Antibody variants against an HTH cro/C1-type domain-containing protein

The target was an HTH cro/C1-type domain-containing protein: MVLLRQLLGDVLRQLRLRQGRTLREVSAAARVSLGYLSEVERGQKEASSELLASICKALGVPLSHVLREVSDALALAELQHEPVMAGAPPEHERITSESIPATPEEITGEFRADMVAA

The starting antibody Fv, numbered sequentially along each chain, was: VH: EVQLVESGGGLVKPGGSLRLSCAASGFTFSSHFMHWVRQTPEKRLEWVATIFDDGDETYFPDSVKGRFTISRDNAKNSLYLQMNSLRAEDTAVYYCARLTVLEDIPGADVIDVWGQGTTVTVSS VL: DIVMTQTPLSLSVTPGQPASISCKSSQRLVDGQGNSPLNWYLQKPGQSPQLLIYYASNRASGVPDRFSGSGSGTDFTLKISRVEAEDVGVYYCMQDQTEPLTFGGGTKVEIK

Folding the sequences together gives this model.
């Protein structure tokens, strides 16, 4: 549902953009490859603690500040989504197939339609 | 099977324009940075362009900056190189190349797949 | 720009004998994790380049174990323990540390 690495990546990306820095500038300062940092910012890669610390140092911010921002974003996302769907798989259409309970035959099964000879 | 197939090469006069295409298959194209790399008649390899997986950022060496544009259409699994104001020194075989973020080396990526190449000849 | 210098320019090797190719960079190649972003490619006759060794010493998938890479800092070496006919082609080193991405000039390996 909500992936922590996506929130972390978003926070890192927004901090970089607010500083007016390119991905190349930050990747060079953090001494990581350009592709790797891009995947971290997009939530496609989970940075180790060491690599995350290097990225935060390159951005000139404490890791604690980043984690606080992530915590706030997570709390907001939990309020906007179904935060306690424990055990439910993340799928788009699980509910669609279950929402077809409005089949036309609900009424016909009760043969009240006969009586409504309308 | 991962495949990259370039097309659009040909003979063009100096000052002309040419558009190269690269068709990707066998992998999730939209998850990878892509490059163009060219090979001169002297067999030197030169990086020409980079584009992000979402297309938001592009990079070029000074030798082609302002003349070449790289773009992609992720819905069509296609990469493009628009070459304007072509010069004799742009004569080369042009390869599209895939960048992959390595799983075994944290913080690293590599160009791991190259296409077949398409030949561009700039001559009077 | 990081200049990549390969030696020798060409090798003529008796089948079954070893070969060694040197690649030197004008700047140290080391990332924040201590790894060297130095890759080797082989371009066989009539083909496009293919990845052989990545990050100085790691063999790409499907590459025979007679190929090995080593080195650090500015000095890198590709070795072929026993050259076979299928190893003919041009070998390139490449640095992926900083843009512009740059390649060595190539080493042509031939069978004599």

All structures and effects on binding here are a model's predictions, plausible perhaps, but never measured.

The first mutant, heavy Asp109Asn, was predicted to diminish binding sharply. In the starting design, this CDR-H3 aspartate hydrogen-bonded to target Ser33 and to the backbone of target Gly35. With asparagine, the antibody could not be placed reliably. Since the two side chains are nearly the same shape, the site probably depended on the carboxylate, a strong hydrogen-bond acceptor.

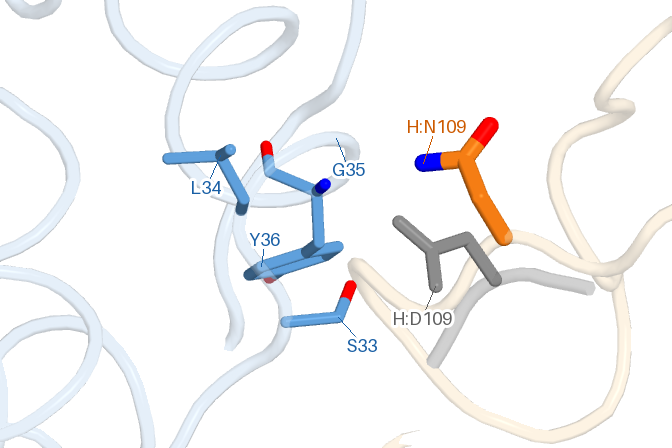
Heavy Asp109Asn overlaid on the starting pose, with the old side chain gray, the new one orange, and target Ser33, Leu34, Gly35 and Tyr36 blue. In every panel, a dashed line is a polar contact in that particular model; the discussion ignores those that don't recur across predictions.

Heavy Phe33Ile with light Gln33Ile was predicted to leave binding about the same. The smaller heavy residue kept target Leu34 but lost Gly35 and Ser38, while the light residue traded target Leu51 for Glu50. The pose shifted, and a new salt bridge from heavy Glu57 to target Arg16 may have offset the losses. The starting design remained the running best.

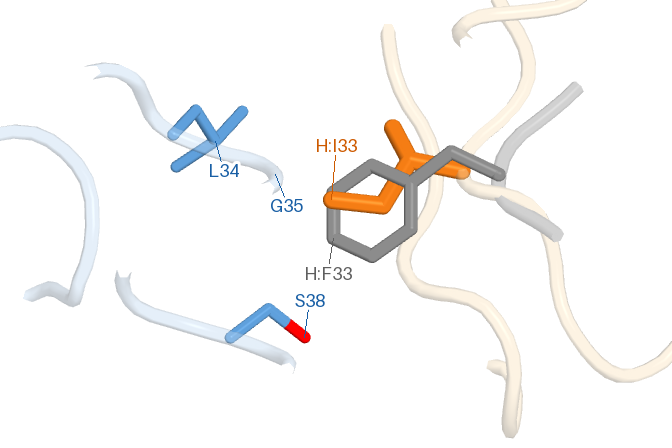
Heavy Phe33Ile beside target Leu34, Gly35 and Ser38.

Pairing heavy Phe33Ile with heavy Asp53Pro was predicted to boost binding greatly. The isoleucine again touched target Leu34, and the CDR-H2 proline replaced a salt bridge to target Arg42 with packing. Nearby, heavy Glu57 gained a salt bridge to target Arg16, contact with Thr22 and a hydrogen bond to the Leu23 backbone. Proline may have set the loop in a favorable shape, though neither mutation was tested alone. Both were carried forward.

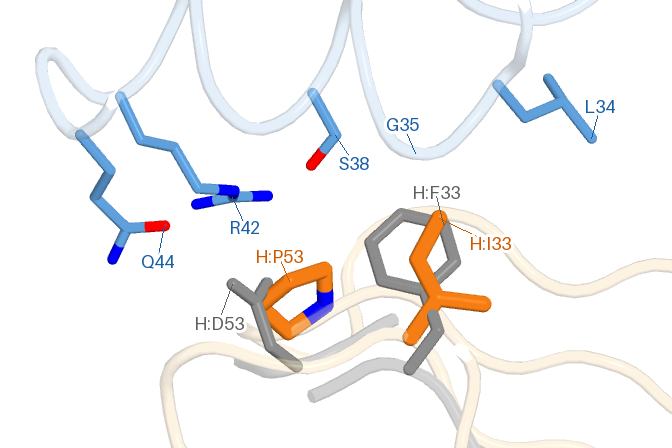
Heavy Phe33Ile and Asp53Pro with target Leu34, Gly35, Ser38, Arg42 and Gln44.

Heavy Leu102Arg, heavy Asp109Leu and light Glu99Lys together were predicted to diminish binding severely. No dependable pose emerged. Leucine could not supply the aspartate's side-chain hydrogen bonds, and the other mutations put positive charges where the old residues had met target Lys45 and Arg24. Any of these could have contributed.

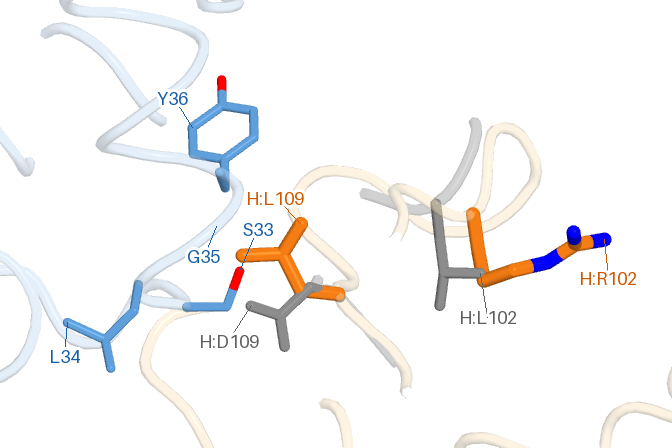
Heavy Asp109Leu and Leu102Arg overlaid on the earlier pose, with target Ser33 through Tyr36.

The next mutant combined heavy Pro106Met, heavy Gly107Leu and light Gly32Glu, and was predicted to diminish binding greatly. The heavy and light glycines had made backbone hydrogen bonds to target Ser33 and Arg31, respectively, while the proline had grazed target Leu51. Replacing glycine and proline can reshape loops, but the mutant's placement was too uncertain to show a cause.

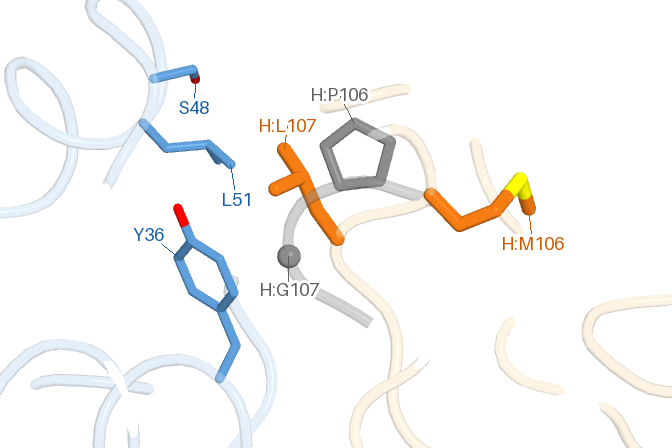
Heavy Gly107Leu and Pro106Met overlaid on the earlier pose, with target Tyr36, Ser48 and Leu51.

On its own, heavy Asp109Val was predicted to diminish binding steeply. The complex could not be modelled with confidence. Valine's branched, nonpolar side chain presumably left the hydrogen-bonding groups of target Ser33 and Gly35 without their partner.

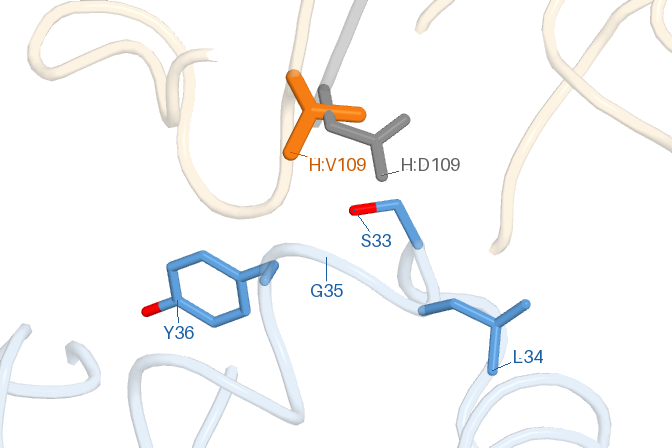
Heavy Asp109Val beside target Ser33, Leu34, Gly35 and Tyr36.

Within CDR-H3, heavy Leu99Thr, Leu102Val and Asp109Thr were jointly predicted to diminish binding by a wide margin, again without a reliable pose. The leucines had only brushed target Gly35 and Lys45. Given the single mutants at heavy 109, losing the aspartate was the likeliest cause, although this mutant did not isolate it.

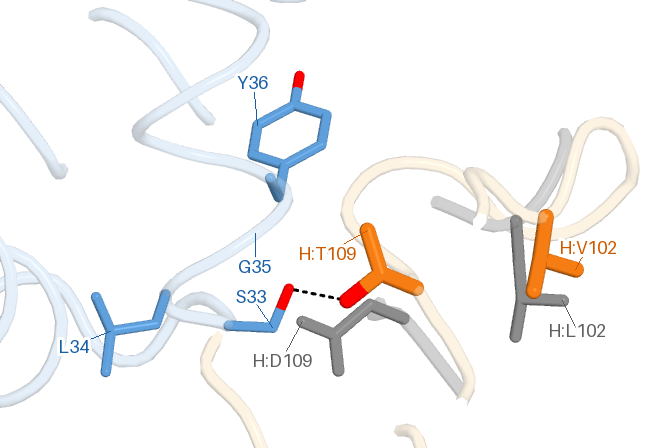
Heavy Asp109Thr and Leu102Val with target Ser33 through Tyr36.

Heavy Ser31Phe plus heavy Val101Tyr was predicted to diminish binding strongly. The serine had hydrogen-bonded to target Gln44, and the valine had nestled among target Gly35, Tyr36, Glu39 and Lys45. Phenylalanine cannot make that bond, and tyrosine may have been too large for the valine's space, but there was no trustworthy structure to check.

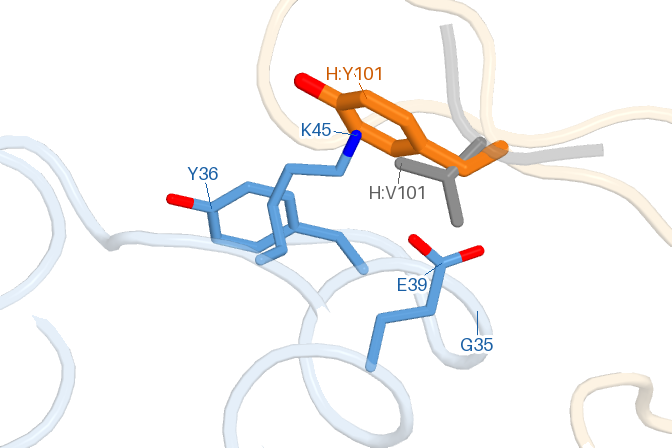
Heavy Val101Tyr among target Gly35, Tyr36, Glu39 and Lys45.

A mutant carrying heavy Tyr59Pro, Leu99Phe and Leu102Asn was predicted to diminish binding drastically. The tyrosine had lain against target Arg24 and hydrogen-bonded to its backbone, whereas the leucines made little contact. Proline lacks both tyrosine's reach and its hydroxyl, a possible explanation that the uncertain pose could not confirm.

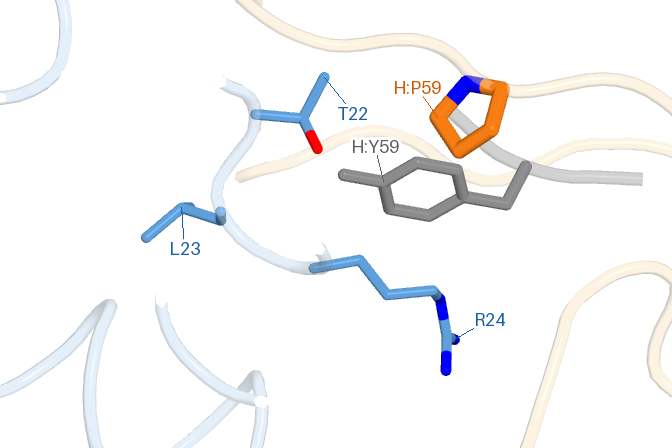
Heavy Tyr59Pro beside target Thr22, Leu23 and Arg24.

Light Glu99Ser, in CDR-L3, was predicted to boost binding. Glutamate had formed a salt bridge with target Arg24; serine hydrogen-bonded to that arginine and still packed against it. The backbone of light Asp31 also gained a hydrogen bond to target Arg31, so the shorter side chain may have let the light chain settle better. This mutant became the running best.

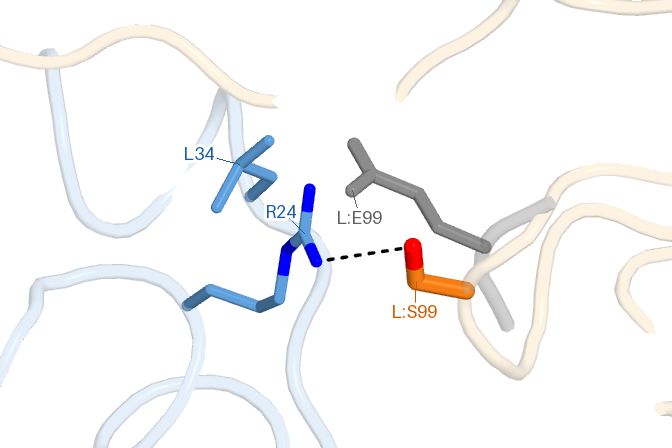
Light Glu99Ser with target Arg24 and Leu34.

Heavy Gly107Tyr was predicted to diminish binding sharply. The backbone bonds to target Ser33 survived, and the tyrosine added packing against target Val32, Tyr36 and Leu51 and a hydrogen bond to Ser48. However, heavy Asp109 lost a hydrogen bond to target Ser33, and light Gln33 lost target Leu51. The ring apparently won its contacts at the expense of more valuable ones.

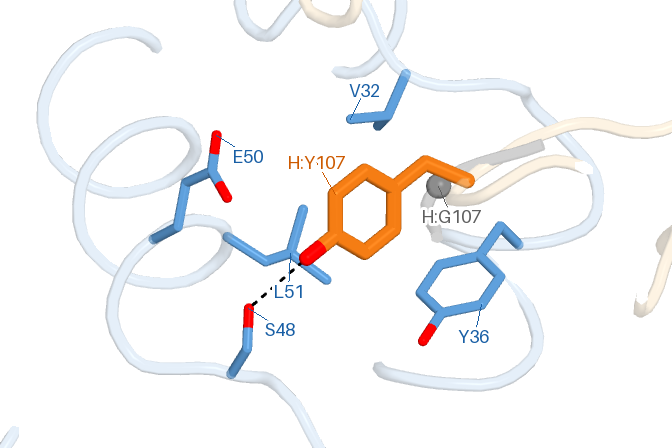
Heavy Gly107Tyr among target Val32, Tyr36, Ser48, Glu50 and Leu51.

Together, heavy Phe52Pro, heavy Leu99Gln and light Gly32Val were predicted to boost binding. The valine kept glycine's backbone bond to target Arg31 and added packing there. The proline held target Leu23 but gave up Leu34, and the glutamine, like the leucine before it, scarcely reached the target. Elsewhere, heavy Ile33 gained contact with target Gly35, and heavy Asp54 formed a salt bridge with target Arg13. The credit could not be divided, and all three mutations entered the running best.

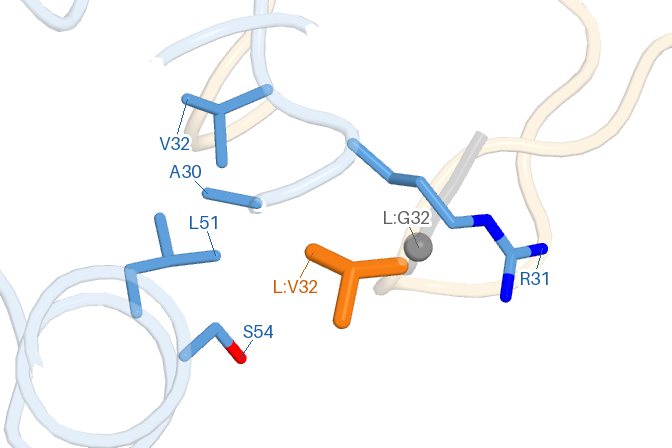
Light Gly32Val with target Ala30, Arg31, Val32, Leu51 and Ser54.

Heavy Pro52Leu, made next, was predicted to boost binding further and was kept. Leucine reached both target Leu23 and Leu34, where proline had touched only Leu23. Covering this hydrophobic pair seemingly outweighed the loss of the contacts just gained by heavy Ile33 and Asp54.

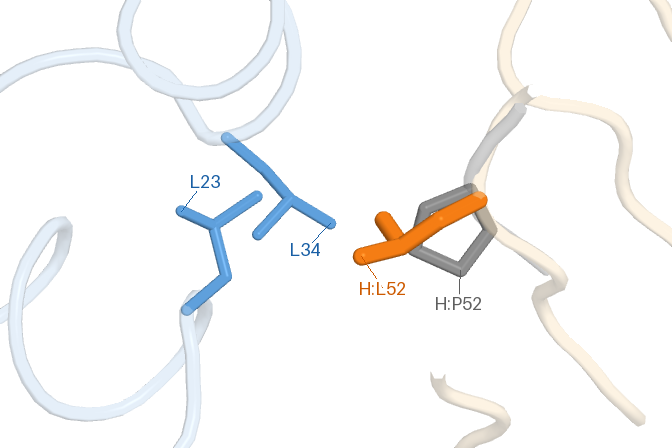
Heavy Pro52Leu beside target Leu23 and Leu34.

Combining heavy Gly107Leu with light Val30Trp was predicted to diminish binding. The leucine added packing against target Val32, Tyr36 and Leu51, and the tryptophan made fuller contact with target Arg31. Yet light Gln33 again lost target Leu51, and heavy Glu57 stopped packing against target Leu23. Crowding at heavy 107 would fit, though the tryptophan may have contributed.

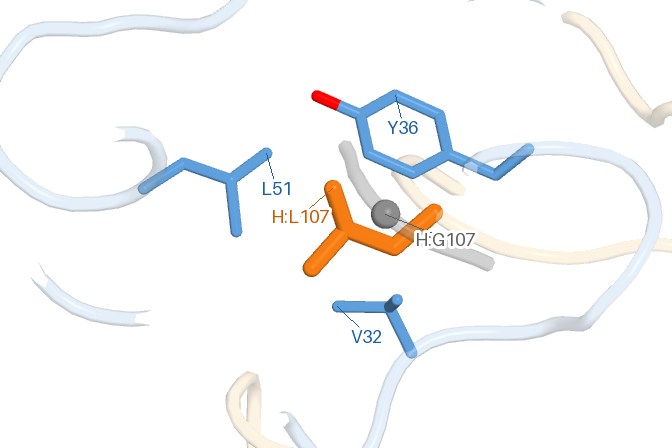
Heavy Gly107Leu among target Val32, Tyr36 and Leu51.

Heavy Pro53Trp, light Val32Glu and light Gln33Tyr were predicted, as a set, to diminish binding greatly. The tryptophan still rested on target Arg42, and the glutamate even gained a salt bridge to target Arg31 and a hydrogen bond to Ser54, although the tyrosine only skimmed target Leu51. These contacts did not explain so large a drop.

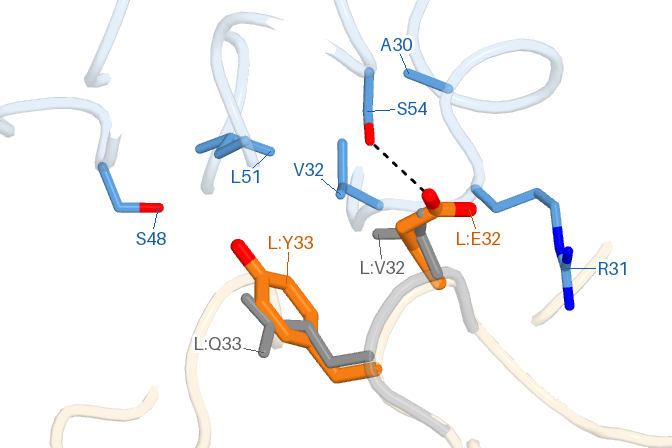
Light Val32Glu and Gln33Tyr with target Arg31, Ser48, Leu51 and Ser54.

The mutant with heavy Ser31Glu, heavy Tyr59Trp and light Asp31Trp was predicted to diminish binding. Heavy 31 stayed peripheral, and the light tryptophan gained packing against target Ala28, Arg31 and Val32, while light Val32 lost its packing on target Arg31. Both heavy 59 and light Ser99 lost their hydrogen bonds to target Arg24, which added bulk apparently could not make up for.

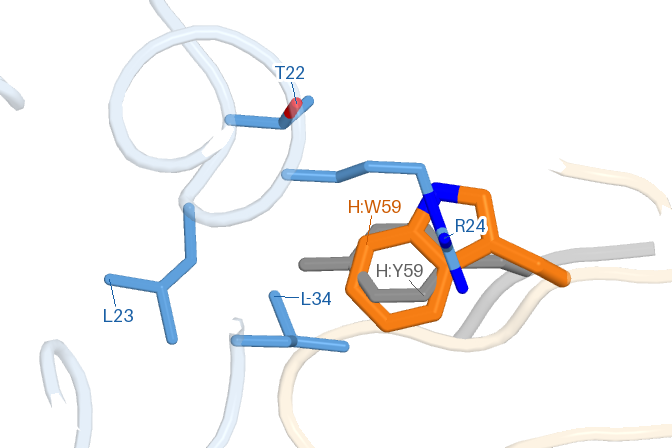
Heavy Tyr59Trp beside target Thr22, Leu23, Arg24 and Leu34.

Heavy Tyr59Phe with heavy Gly107Phe was predicted to diminish binding severely. Without its hydroxyl, heavy 59 no longer bonded to the backbone of target Arg24; it also left target Leu34, and light Ser99 lost its bond to that arginine. The ring at heavy 107 met target Val32, Tyr36 and Leu51, as tyrosine had. Either mutation could have been responsible.

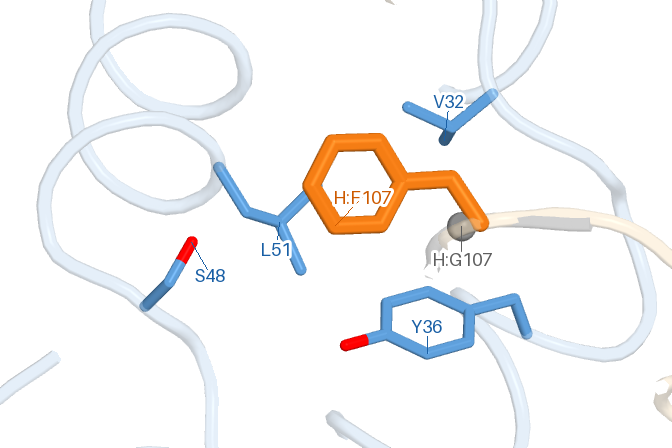
Heavy Gly107Phe among target Val32, Tyr36, Ser48 and Leu51.

The overall best was the design reached with heavy Pro52Leu, predicted to bind far better than the start. Relative to the start, it carried heavy Phe33Ile, Phe52Leu, Asp53Pro and Leu99Gln, and light Gly32Val and Glu99Ser.

Its sequence was: VH: EVQLVESGGGLVKPGGSLRLSCAASGFTFSSHIMHWVRQTPEKRLEWVATILPDGDETYFPDSVKGRFTISRDNAKNSLYLQMNSLRAEDTAVYYCARQTVLEDIPGADVIDVWGQGTTVTVSS VL: DIVMTQTPLSLSVTPGQPASISCKSSQRLVDVQGNSPLNWYLQKPGQSPQLLIYYASNRASGVPDRFSGSGSGTDFTLKISRVEAEDVGVYYCMQDQTSPLTFGGGTKVEIK

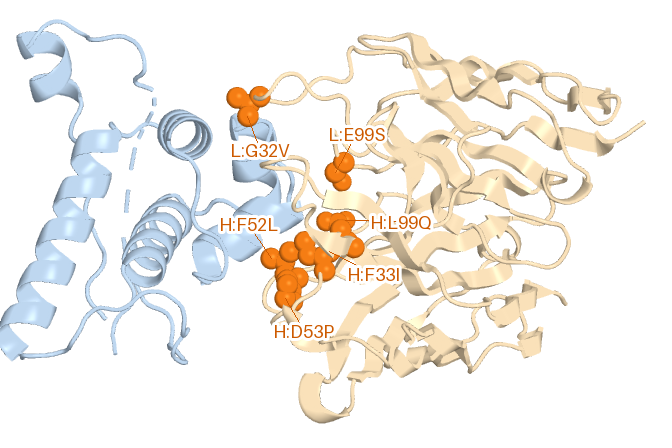
The whole final complex, with the target pale blue, the binder pale orange, and side chains that differ from the start as orange spheres.

Above all, the predictions favored a CDR-H3 anchored around target Ser33 and Gly35, with aspartate at heavy 109 and glycine at heavy 107. Beside them, the compact heavy Val101 packed against target Gly35, Tyr36 and Glu39, and heavy Glu103 paired with target Lys45. Target Leu23 and Leu34 suited aliphatic partners, leucine at heavy 52 and isoleucine at heavy 33, while target Arg24 suited the hydroxyls of heavy Tyr59 and light Ser99. In CDR-H2, heavy Pro53 met target Arg42, and the acidic heavy Asp56 and Glu57 paired with target Arg13 and Arg16. Light Val32 and Gln33 covered target Arg31 and Leu51.

Single mutations supported the choices at heavy 52, 107 and 109 and light 99; the rest relied on combinations or modelled contacts. The predictions argued against replacing heavy Asp109, even with asparagine, against bulk at heavy 107 and, less certainly, against enlarging heavy 101 or removing the hydroxyl of heavy Tyr59. They favored preserving these hydrogen bonds over adding contacts with large side chains.